The site on this DUF5615 family PIN-like protein, from an unclassified Dyadobacter, poses a problem of mixed chemistry. Ring and aliphatic side chains such as Y12, P13, F26 and L47 share the surface with the arginines R16 and R19 and with acids including D11, E20 and D30. A binder has to cover the nonpolar patches while leaving the neighbouring charges either paired or in water.

Target sequence: MMRILADENIDYPVIRNLRELGFEVFSIMDMHQGEDDNFVLSVANELDCILLTNDKDFGDLVIRKQLPHKGVILLRLSSQSVTEISDVIVKILQTYSEQIINKFTLVSDTKIRIR

The binder is an antibody Fv. Starting sequences: VH: EVKLHQSGAELVNPGASVKISCKAPGYNSFFEGIEWVKQRPGHGLEWIGEINNILRKINYNEKFKDKATFTADTSSNTAYMQLSSLTSDDSAVYYCAKEIFLYWGQGTTVTVSS VL: DIELTQSPSSMYASLGERVTITCKASQDVKKRLNWFQQKPGKSPKTLIYHADYLDDGVPSRFSGSGSGQDYSLIISSLEFEDMGIYYCLQMSKNTSTFGGGTKLELK

Folding the sequences together gives this model.
């Protein structure tokens, strides 16, 4: 079963939607945020989670600095709609479930890039 | 529906300690924090702190750091709060909550006798 | 620590009246703010989370708004069952803070 760690910049209504659909999702918000990006990545690794984030700095950490990870999904979406954002995330998790493991996945309004 | 179940009311002597339990239904509070809240009669809500046992992370409200101690038992999905050196000011209803306070326990009344 | 100031501390309102309760934070809480209702002898009940999302089973006459430091809970048309004490709560830092509460009584 795929496990997701949501960074603090993923709004809680999205987390709640994903949980209601049966995804195993953990949120940094449940830990009373205030942790830096290195801590968040280390938690994702410890818990064997794919990291879900809006923070582009994770690209620098895992691509340029090559820090270890179990997968990172970076959302670069223009929508503020919880429903639309949730639908995109669900589509990624269902369609690319094996391809995103241990990979950096950039999700924008027009493209999905897995590297 | 997720409901948190707390231990029953306590009547205790001044200077004693009490340990309140909060059981989450389902398989795992493994990754989620448990929040603790105090409410004295006729007063508002006070945040005591939170525990995430998996990450070994505990945050206390500074006001309560010498009063409350949090523990958890992952095998039973139960969090505990121990209140020490009880005084009349500790007489209150104590609540647990989880998932950004979306789910609350029913409350545990602690009465410190005179 | 982030302080929350709720206004008013108490109020009287008539059935059918529009009620607004405000919560002002000492700094930006990034919409990480919940609203609760508490009736005598009961646990708090969550009404609104993330500033403006209605919790399951909460009547649609309740709504939340705001961002940054300024947040509001609105009851569009007051009903008898809405009497009680209302609290805001922020969760944007390592600690959480409750507002002082607003007691809502029927006029």

Numbering runs sequentially along each chain rather than by an antibody scheme. Binder residues are labelled heavy or light, and residues without a chain label belong to the target. All structures and binding effects here come from computation, not from measurement. Each mutant carries one replacement and is compared with the parent, meaning the best design up to that point.

## Heavy L102F

Heavy L102F, in CDR-H3, underperforms the starting design in silico by a wide margin. The leucine lies against Y12 and R16 on a target helix, whereas the phenylalanine mutant cannot be placed on the target with confidence. Both side chains are hydrophobic, so the likely trouble is shape, with a broad, rigid ring failing to fit where a branched chain does.

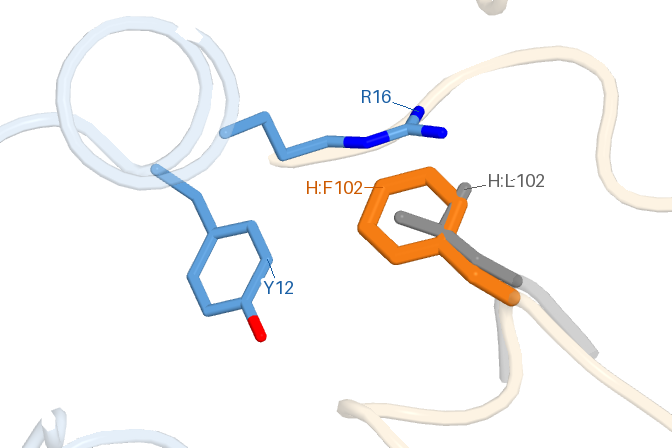
Heavy L102F beside target Y12 and R16, with the old side chain in gray, the new one in orange and target residues in blue. These views use one predicted model apiece and draw its polar contacts as dashes; the discussion ignores those that don't recur across predictions.

## Heavy F31M

In CDR-H1, heavy F31M runs level with the parent in silico. The phenylalanine rests on the strand residue F26, while methionine finds no lasting partner. A hydrogen bond from light R32 to the E8 backbone also disappears. Neither contact appears essential in this setting, and the parent is kept.

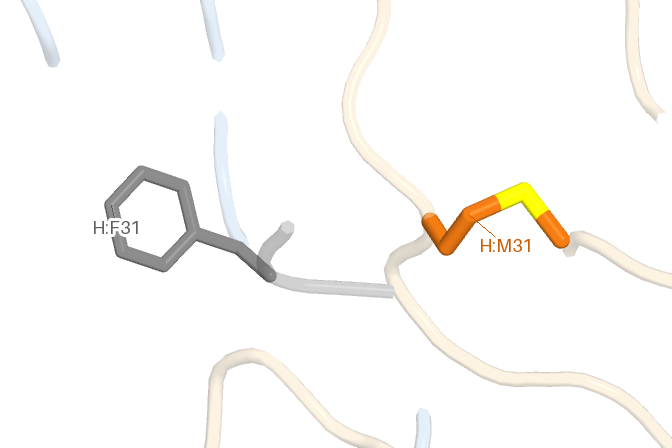
Heavy F31M, with the old binder laid onto the new pose and no target residue near enough to draw.

## Heavy F31Y

Tyrosine at the same position, heavy F31Y, also matches the parent in silico. The ring stays against F26, and light R32 again loses its bond to E8. Since keeping the ring contact and giving it up produce similar results, this position seems tolerant. The phenylalanine stays.

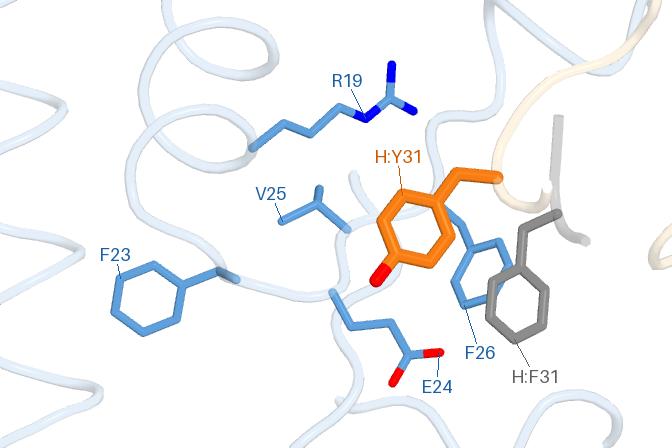
Heavy F31Y near target R19, F23, E24, V25 and F26, with the old binder laid onto the new pose.

## Light D52K

Light D52K, a charge reversal in CDR-L2, outperforms the parent in silico. Neither side chain holds a steady contact with the target, but the neighbours rearrange. Light Y49 gains Y12, light H50 moves from D11 and P13 to Y12 and M29, and light Y53 leaves V82. The benefit is presumably indirect, arising from this resettling or from a better charge match to an acid-rich target. This mutant becomes the parent.

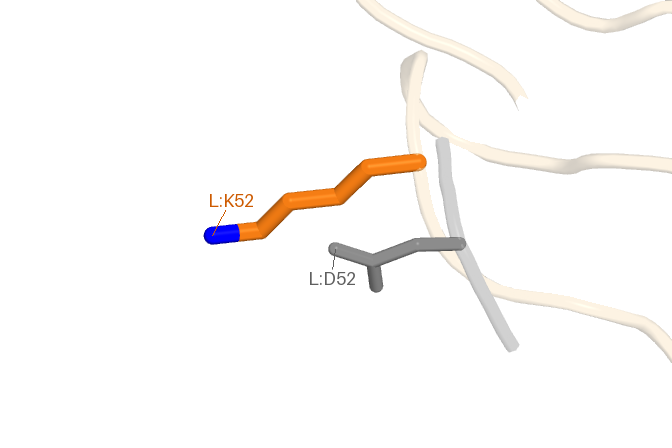
Light D52K, with no target residue close enough to be drawn.

## Light R32H

The CDR-L1 replacement light R32H underperforms the new parent in silico. Arginine touches M29 and donates a hydrogen bond to the E8 backbone; the shorter, mostly neutral histidine keeps only M29. Light H50 loses Y12, while heavy F30 gains E24 and heavy I100 gains M29. The E8 bond vanishes without penalty in the heavy F31 mutants, so the lost positive charge or the shift at Y12 may matter as much. Arginine is retained.

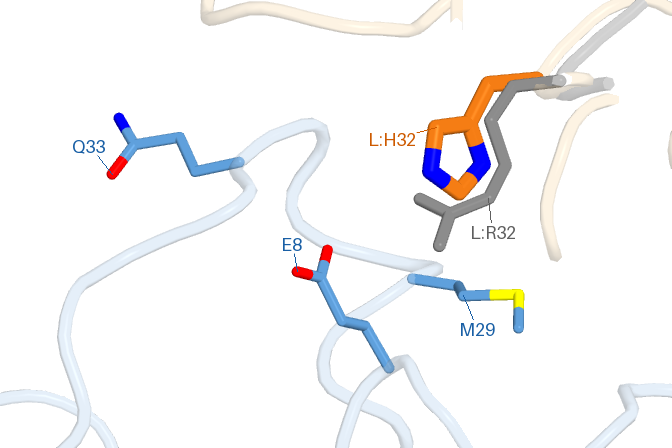
Light R32H with target E8, M29 and Q33.

## Light Y53W

Enlarging a CDR-L2 ring with light Y53W makes no clear difference in silico. Tyrosine covers D11 and P13 and forms a hydrogen bond with D11. Tryptophan covers both and reaches V82, but lacks the bond. Extra nonpolar contact plausibly offsets the polar loss, and the parent stands.

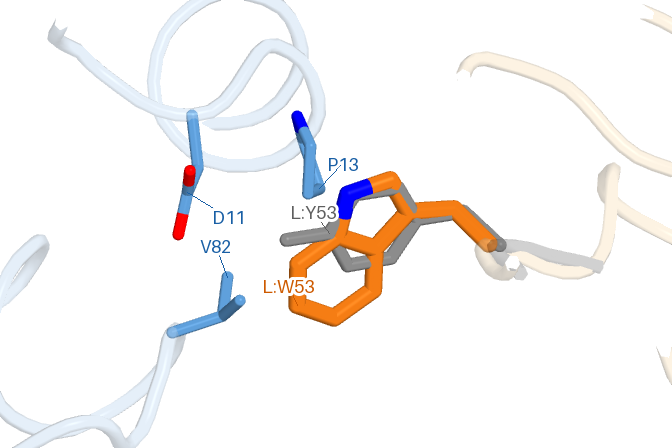
Light Y53W with target D11, P13 and V82.

## Heavy I54V

Heavy I54V, in CDR-H2, performs on a par with the parent in silico. Valine is one carbon smaller, yet keeps the contact with L47 and adds F26. Heavy F30 also meets F26, while heavy E32 draws away from D30. Either branched side chain seems adequate for this hydrophobic patch, so isoleucine remains.

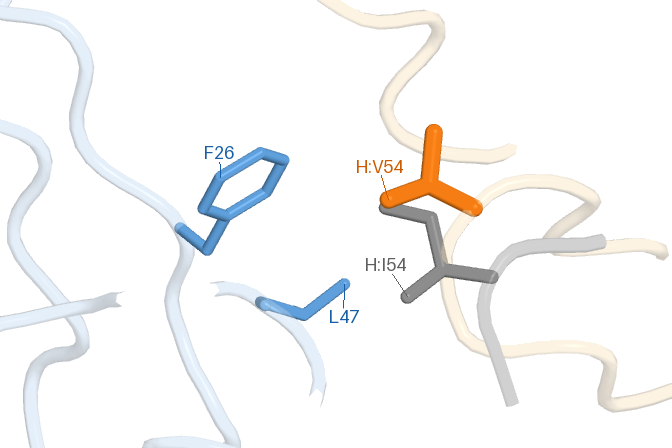
Heavy I54V with target F26 and L47.

## Light S96T

With light S96T in CDR-L3, performance in silico is essentially unchanged. Serine and threonine both just graze the loop residue H32, so the added methyl group apparently has little to work with. A new contact between heavy E32 and F26 brings no evident benefit, and the replacement is dropped.

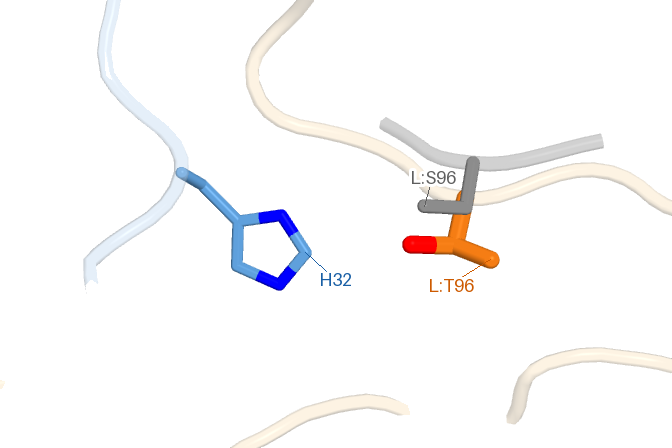
Light S96T beside target H32.

## Light Y49V

The framework replacement light Y49V underperforms the parent severely in silico. Tyrosine spans Y12, P13 and R16, but valine reaches only Y12. The disruption spreads into CDR-H3: heavy L102 loses Y12 and R16, heavy I100 slides from Y12 to D30, and heavy E99 ends up near the like charge of D30. Light Y53 picks up Y12 without rescuing the design. The large ring probably helps seat both chains on this helix, and it is kept.

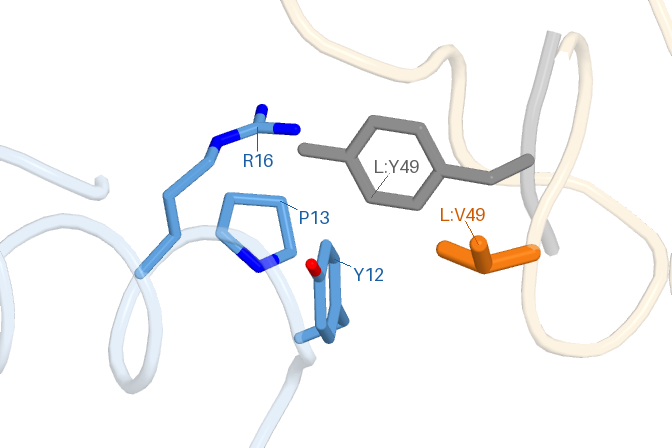
Light Y49V with target Y12, P13 and R16.

## Heavy L102Q

Heavy L102Q also underperforms heavily in silico. Glutamine still lies along R16 but loses the leucine's contact with Y12. Its size is similar, but a polar amide is a poor partner for an aromatic face compared with leucine's methyl groups. Taken with the phenylalanine result, this suggests that both shape and nonpolar character count here.

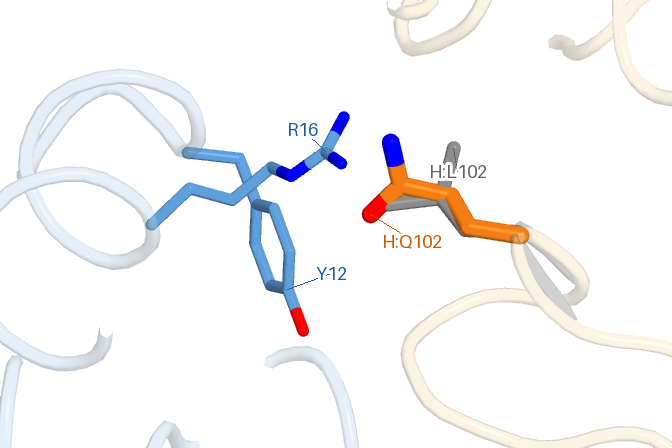
Heavy L102Q with target Y12 and R16.

## Light S92N

In silico, the CDR-L3 mutant light S92N is comparable to the parent. Neither small polar residue engages the target consistently. Light R32 gains a salt bridge to target E35, but an exposed ion pair competes with water and may be worth little. Serine stays.

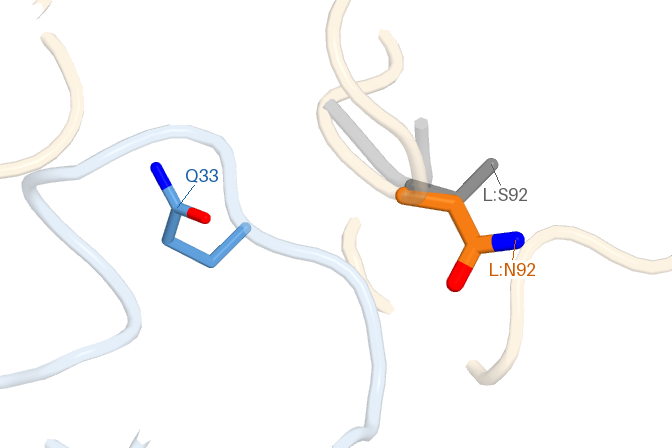
Light S92N near target Q33.

## Heavy I100K

Placing lysine in CDR-H3, as heavy I100K, gives a mutant that greatly underperforms in silico. Isoleucine sits against Y12, and with lysine no reliable binding arrangement emerges, so there are no new contacts to interpret. A reasonable inference is that a charged group pays too much to shed its water in this nonpolar spot. The parent is unchanged.

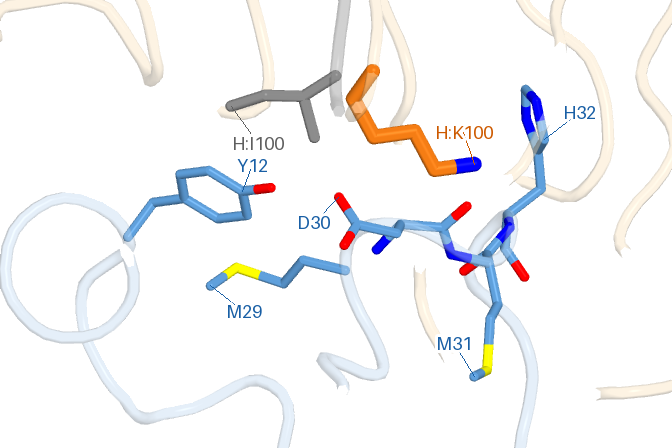
Heavy I100K laid onto the earlier design's pose, with target Y12, M29, D30, M31 and H32.

## Light D55E

Light D55E lengthens a CDR-L2 acid and ties with the parent in silico. Glutamate preserves the salt bridge to R16, although neighbouring light D56 loses its own bridge to that arginine. A carboxylate of either length seems to satisfy R16, and aspartate is retained.

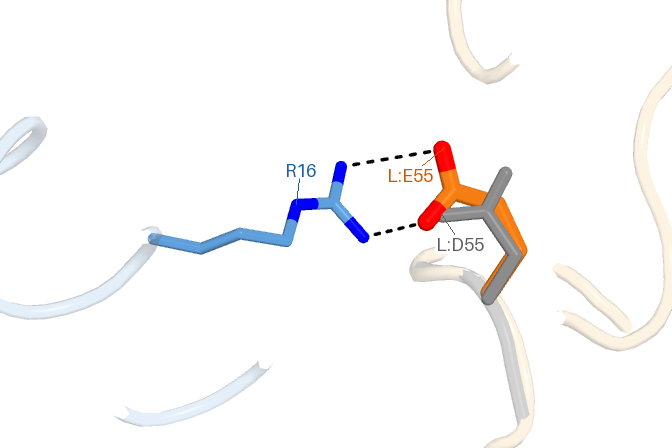
Light D55E with target R16.

## Heavy E50N

Removing a CDR-H2 charge through heavy E50N leaves the result in silico about where it was. Glutamate lies against H32, and asparagine forms a hydrogen bond with it. The histidine appears to accept an acid or a neutral amide here, so the replacement is not adopted.

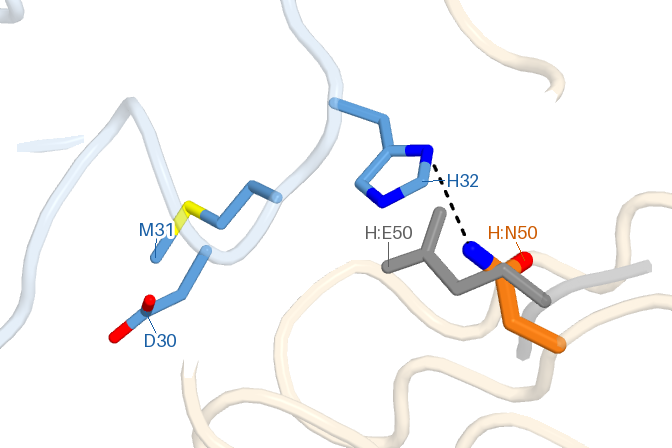
Heavy E50N with target D30, M31 and H32.

## Heavy L102P

Heavy L102P underperforms the parent by a large margin in silico. The prediction yields no trustworthy complex to compare with leucine's hold on Y12 and R16. Proline is shorter, restricts the backbone and lacks an amide hydrogen, any of which could upset CDR-H3. With aromatic, polar and cyclic alternatives all faring badly, leucine stays as the apparent best fit.

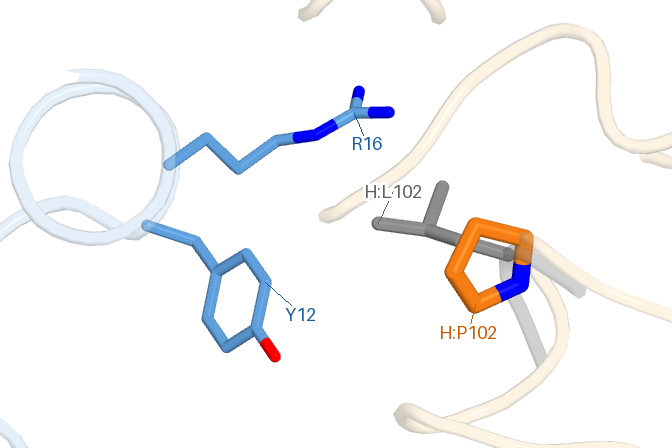
Heavy L102P laid onto the earlier design's pose, with target Y12 and R16.

## Heavy E32R

Reversing a CDR-H1 charge with heavy E32R produces a mutant that outperforms the parent in silico. Glutamate touches both R19 and D30, forming a salt bridge with the first but facing a like charge in the second. Arginine removes the conflict with D30, yet gives up the bridge and lies against the equally positive R19. These contacts alone do not explain the gain. Possibly relief near D30 matters more, since heavy E99 also supplies R19 with an acid. The replacement joins light D52K in the parent.

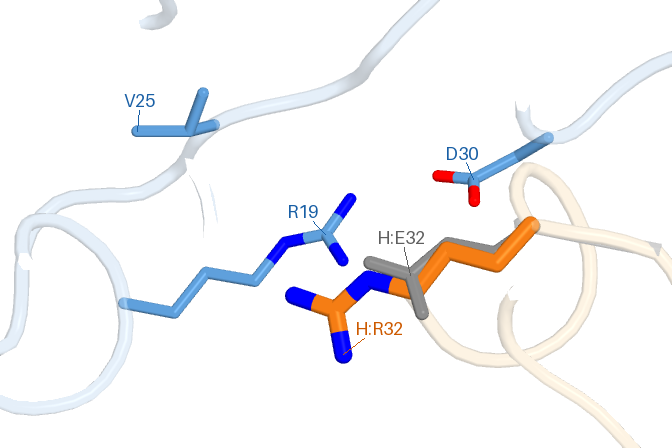
Heavy E32R with target R19, V25 and D30.

## Light N94K

Light N94K, in CDR-L3, neither outperforms nor underperforms the updated parent in silico. The hydrogen bond to H32 comes from the binder's backbone and survives the change, which likely explains why the side chain matters little. Added positive charge is evidently not rewarded everywhere, and asparagine remains.

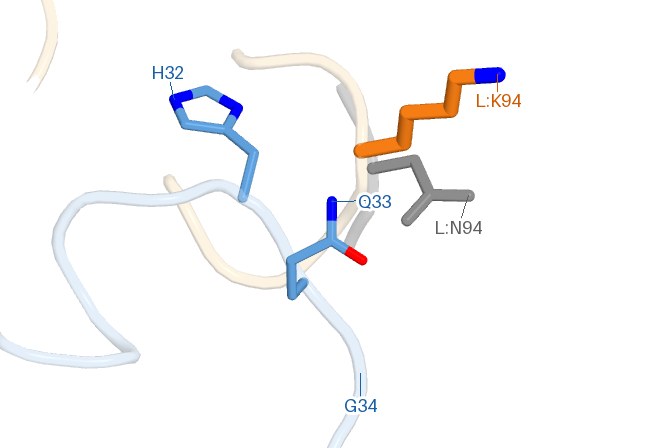
Light N94K with target H32, Q33 and G34.

## Heavy I100D

An acid in CDR-H3, heavy I100D, underperforms drastically in silico. Aspartate loses the contact with Y12 and sits near the like charge of D30. Heavy E35 and heavy W47 also lose their close fit against H32, and heavy L55 leaves V43. Repulsion may contribute, but lysine fares badly too, so the shared cause is more likely the exchange of a hydrophobic side chain for a charged one. Isoleucine is kept.

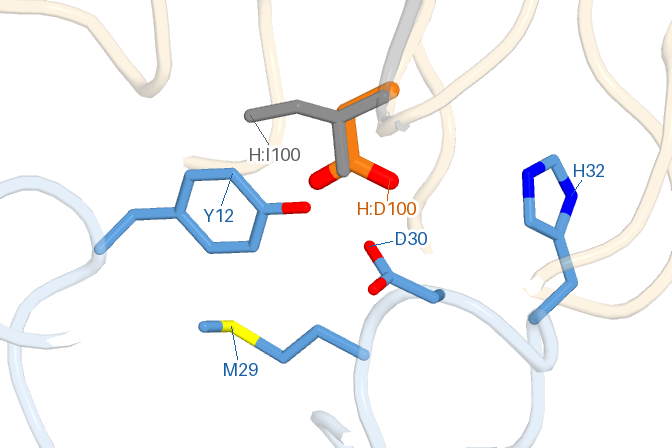
Heavy I100D with target Y12, M29, D30 and H32.

## The resulting design

The best design overall is light D52K + heavy E32R. It far outperforms the starting design in silico, and its interface is predicted with confidence.

Final sequences: VH: EVKLHQSGAELVNPGASVKISCKAPGYNSFFRGIEWVKQRPGHGLEWIGEINNILRKINYNEKFKDKATFTADTSSNTAYMQLSSLTSDDSAVYYCAKEIFLYWGQGTTVTVSS VL: DIELTQSPSSMYASLGERVTITCKASQDVKKRLNWFQQKPGKSPKTLIYHAKYLDDGVPSRFSGSGSGQDYSLIISSLEFEDMGIYYCLQMSKNTSTFGGGTKLELK

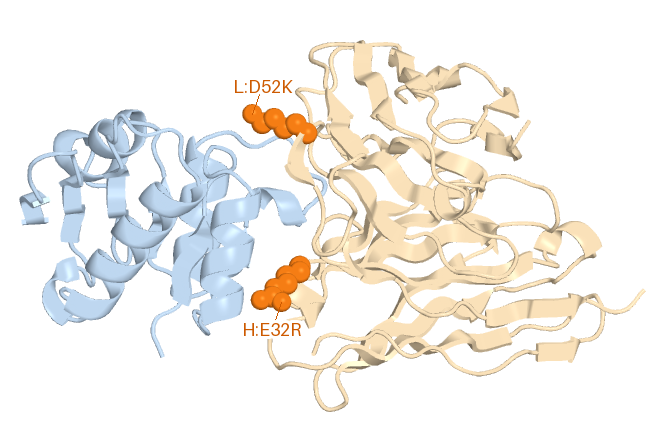
The whole final complex, with the target in pale blue, the binder in pale orange and the side chains that differ from the start as orange spheres.

## What this target wants

The predictions favor a close, largely nonpolar fit around Y12, P13 and R16. Heavy I100 and heavy L102 provide branched aliphatic side chains, and light Y49 provides a large ring across all three target residues. Every replacement tried at these positions carries a large predicted cost.

Around that core, the modelled interface pairs R16 with acids at light D55 and light D56, and R19 with heavy E99. Heavy E35, heavy W47, heavy E50 and the backbone of light N94 gather around H32, while heavy I54 and heavy L55 cover the hydrophobic patch of M31, V43 and L47. Several of these residues are never varied, so their importance is inferred from structure alone. Heavy F31, heavy E50, heavy I54, light Y53, light D55, light S92, light N94 and light S96 tolerate the alternatives tried, without predicted gain.

Better predicted binding comes from exchanging acids for basic residues at light position 52 and heavy position 32, and arginine is preferred to histidine at light position 32. That pattern suits an acid-rich target, though the mechanism is uncertain. The predictions argue against a charge of either sign at heavy I100, against a ring or an amide at heavy L102, and against shrinking light Y49.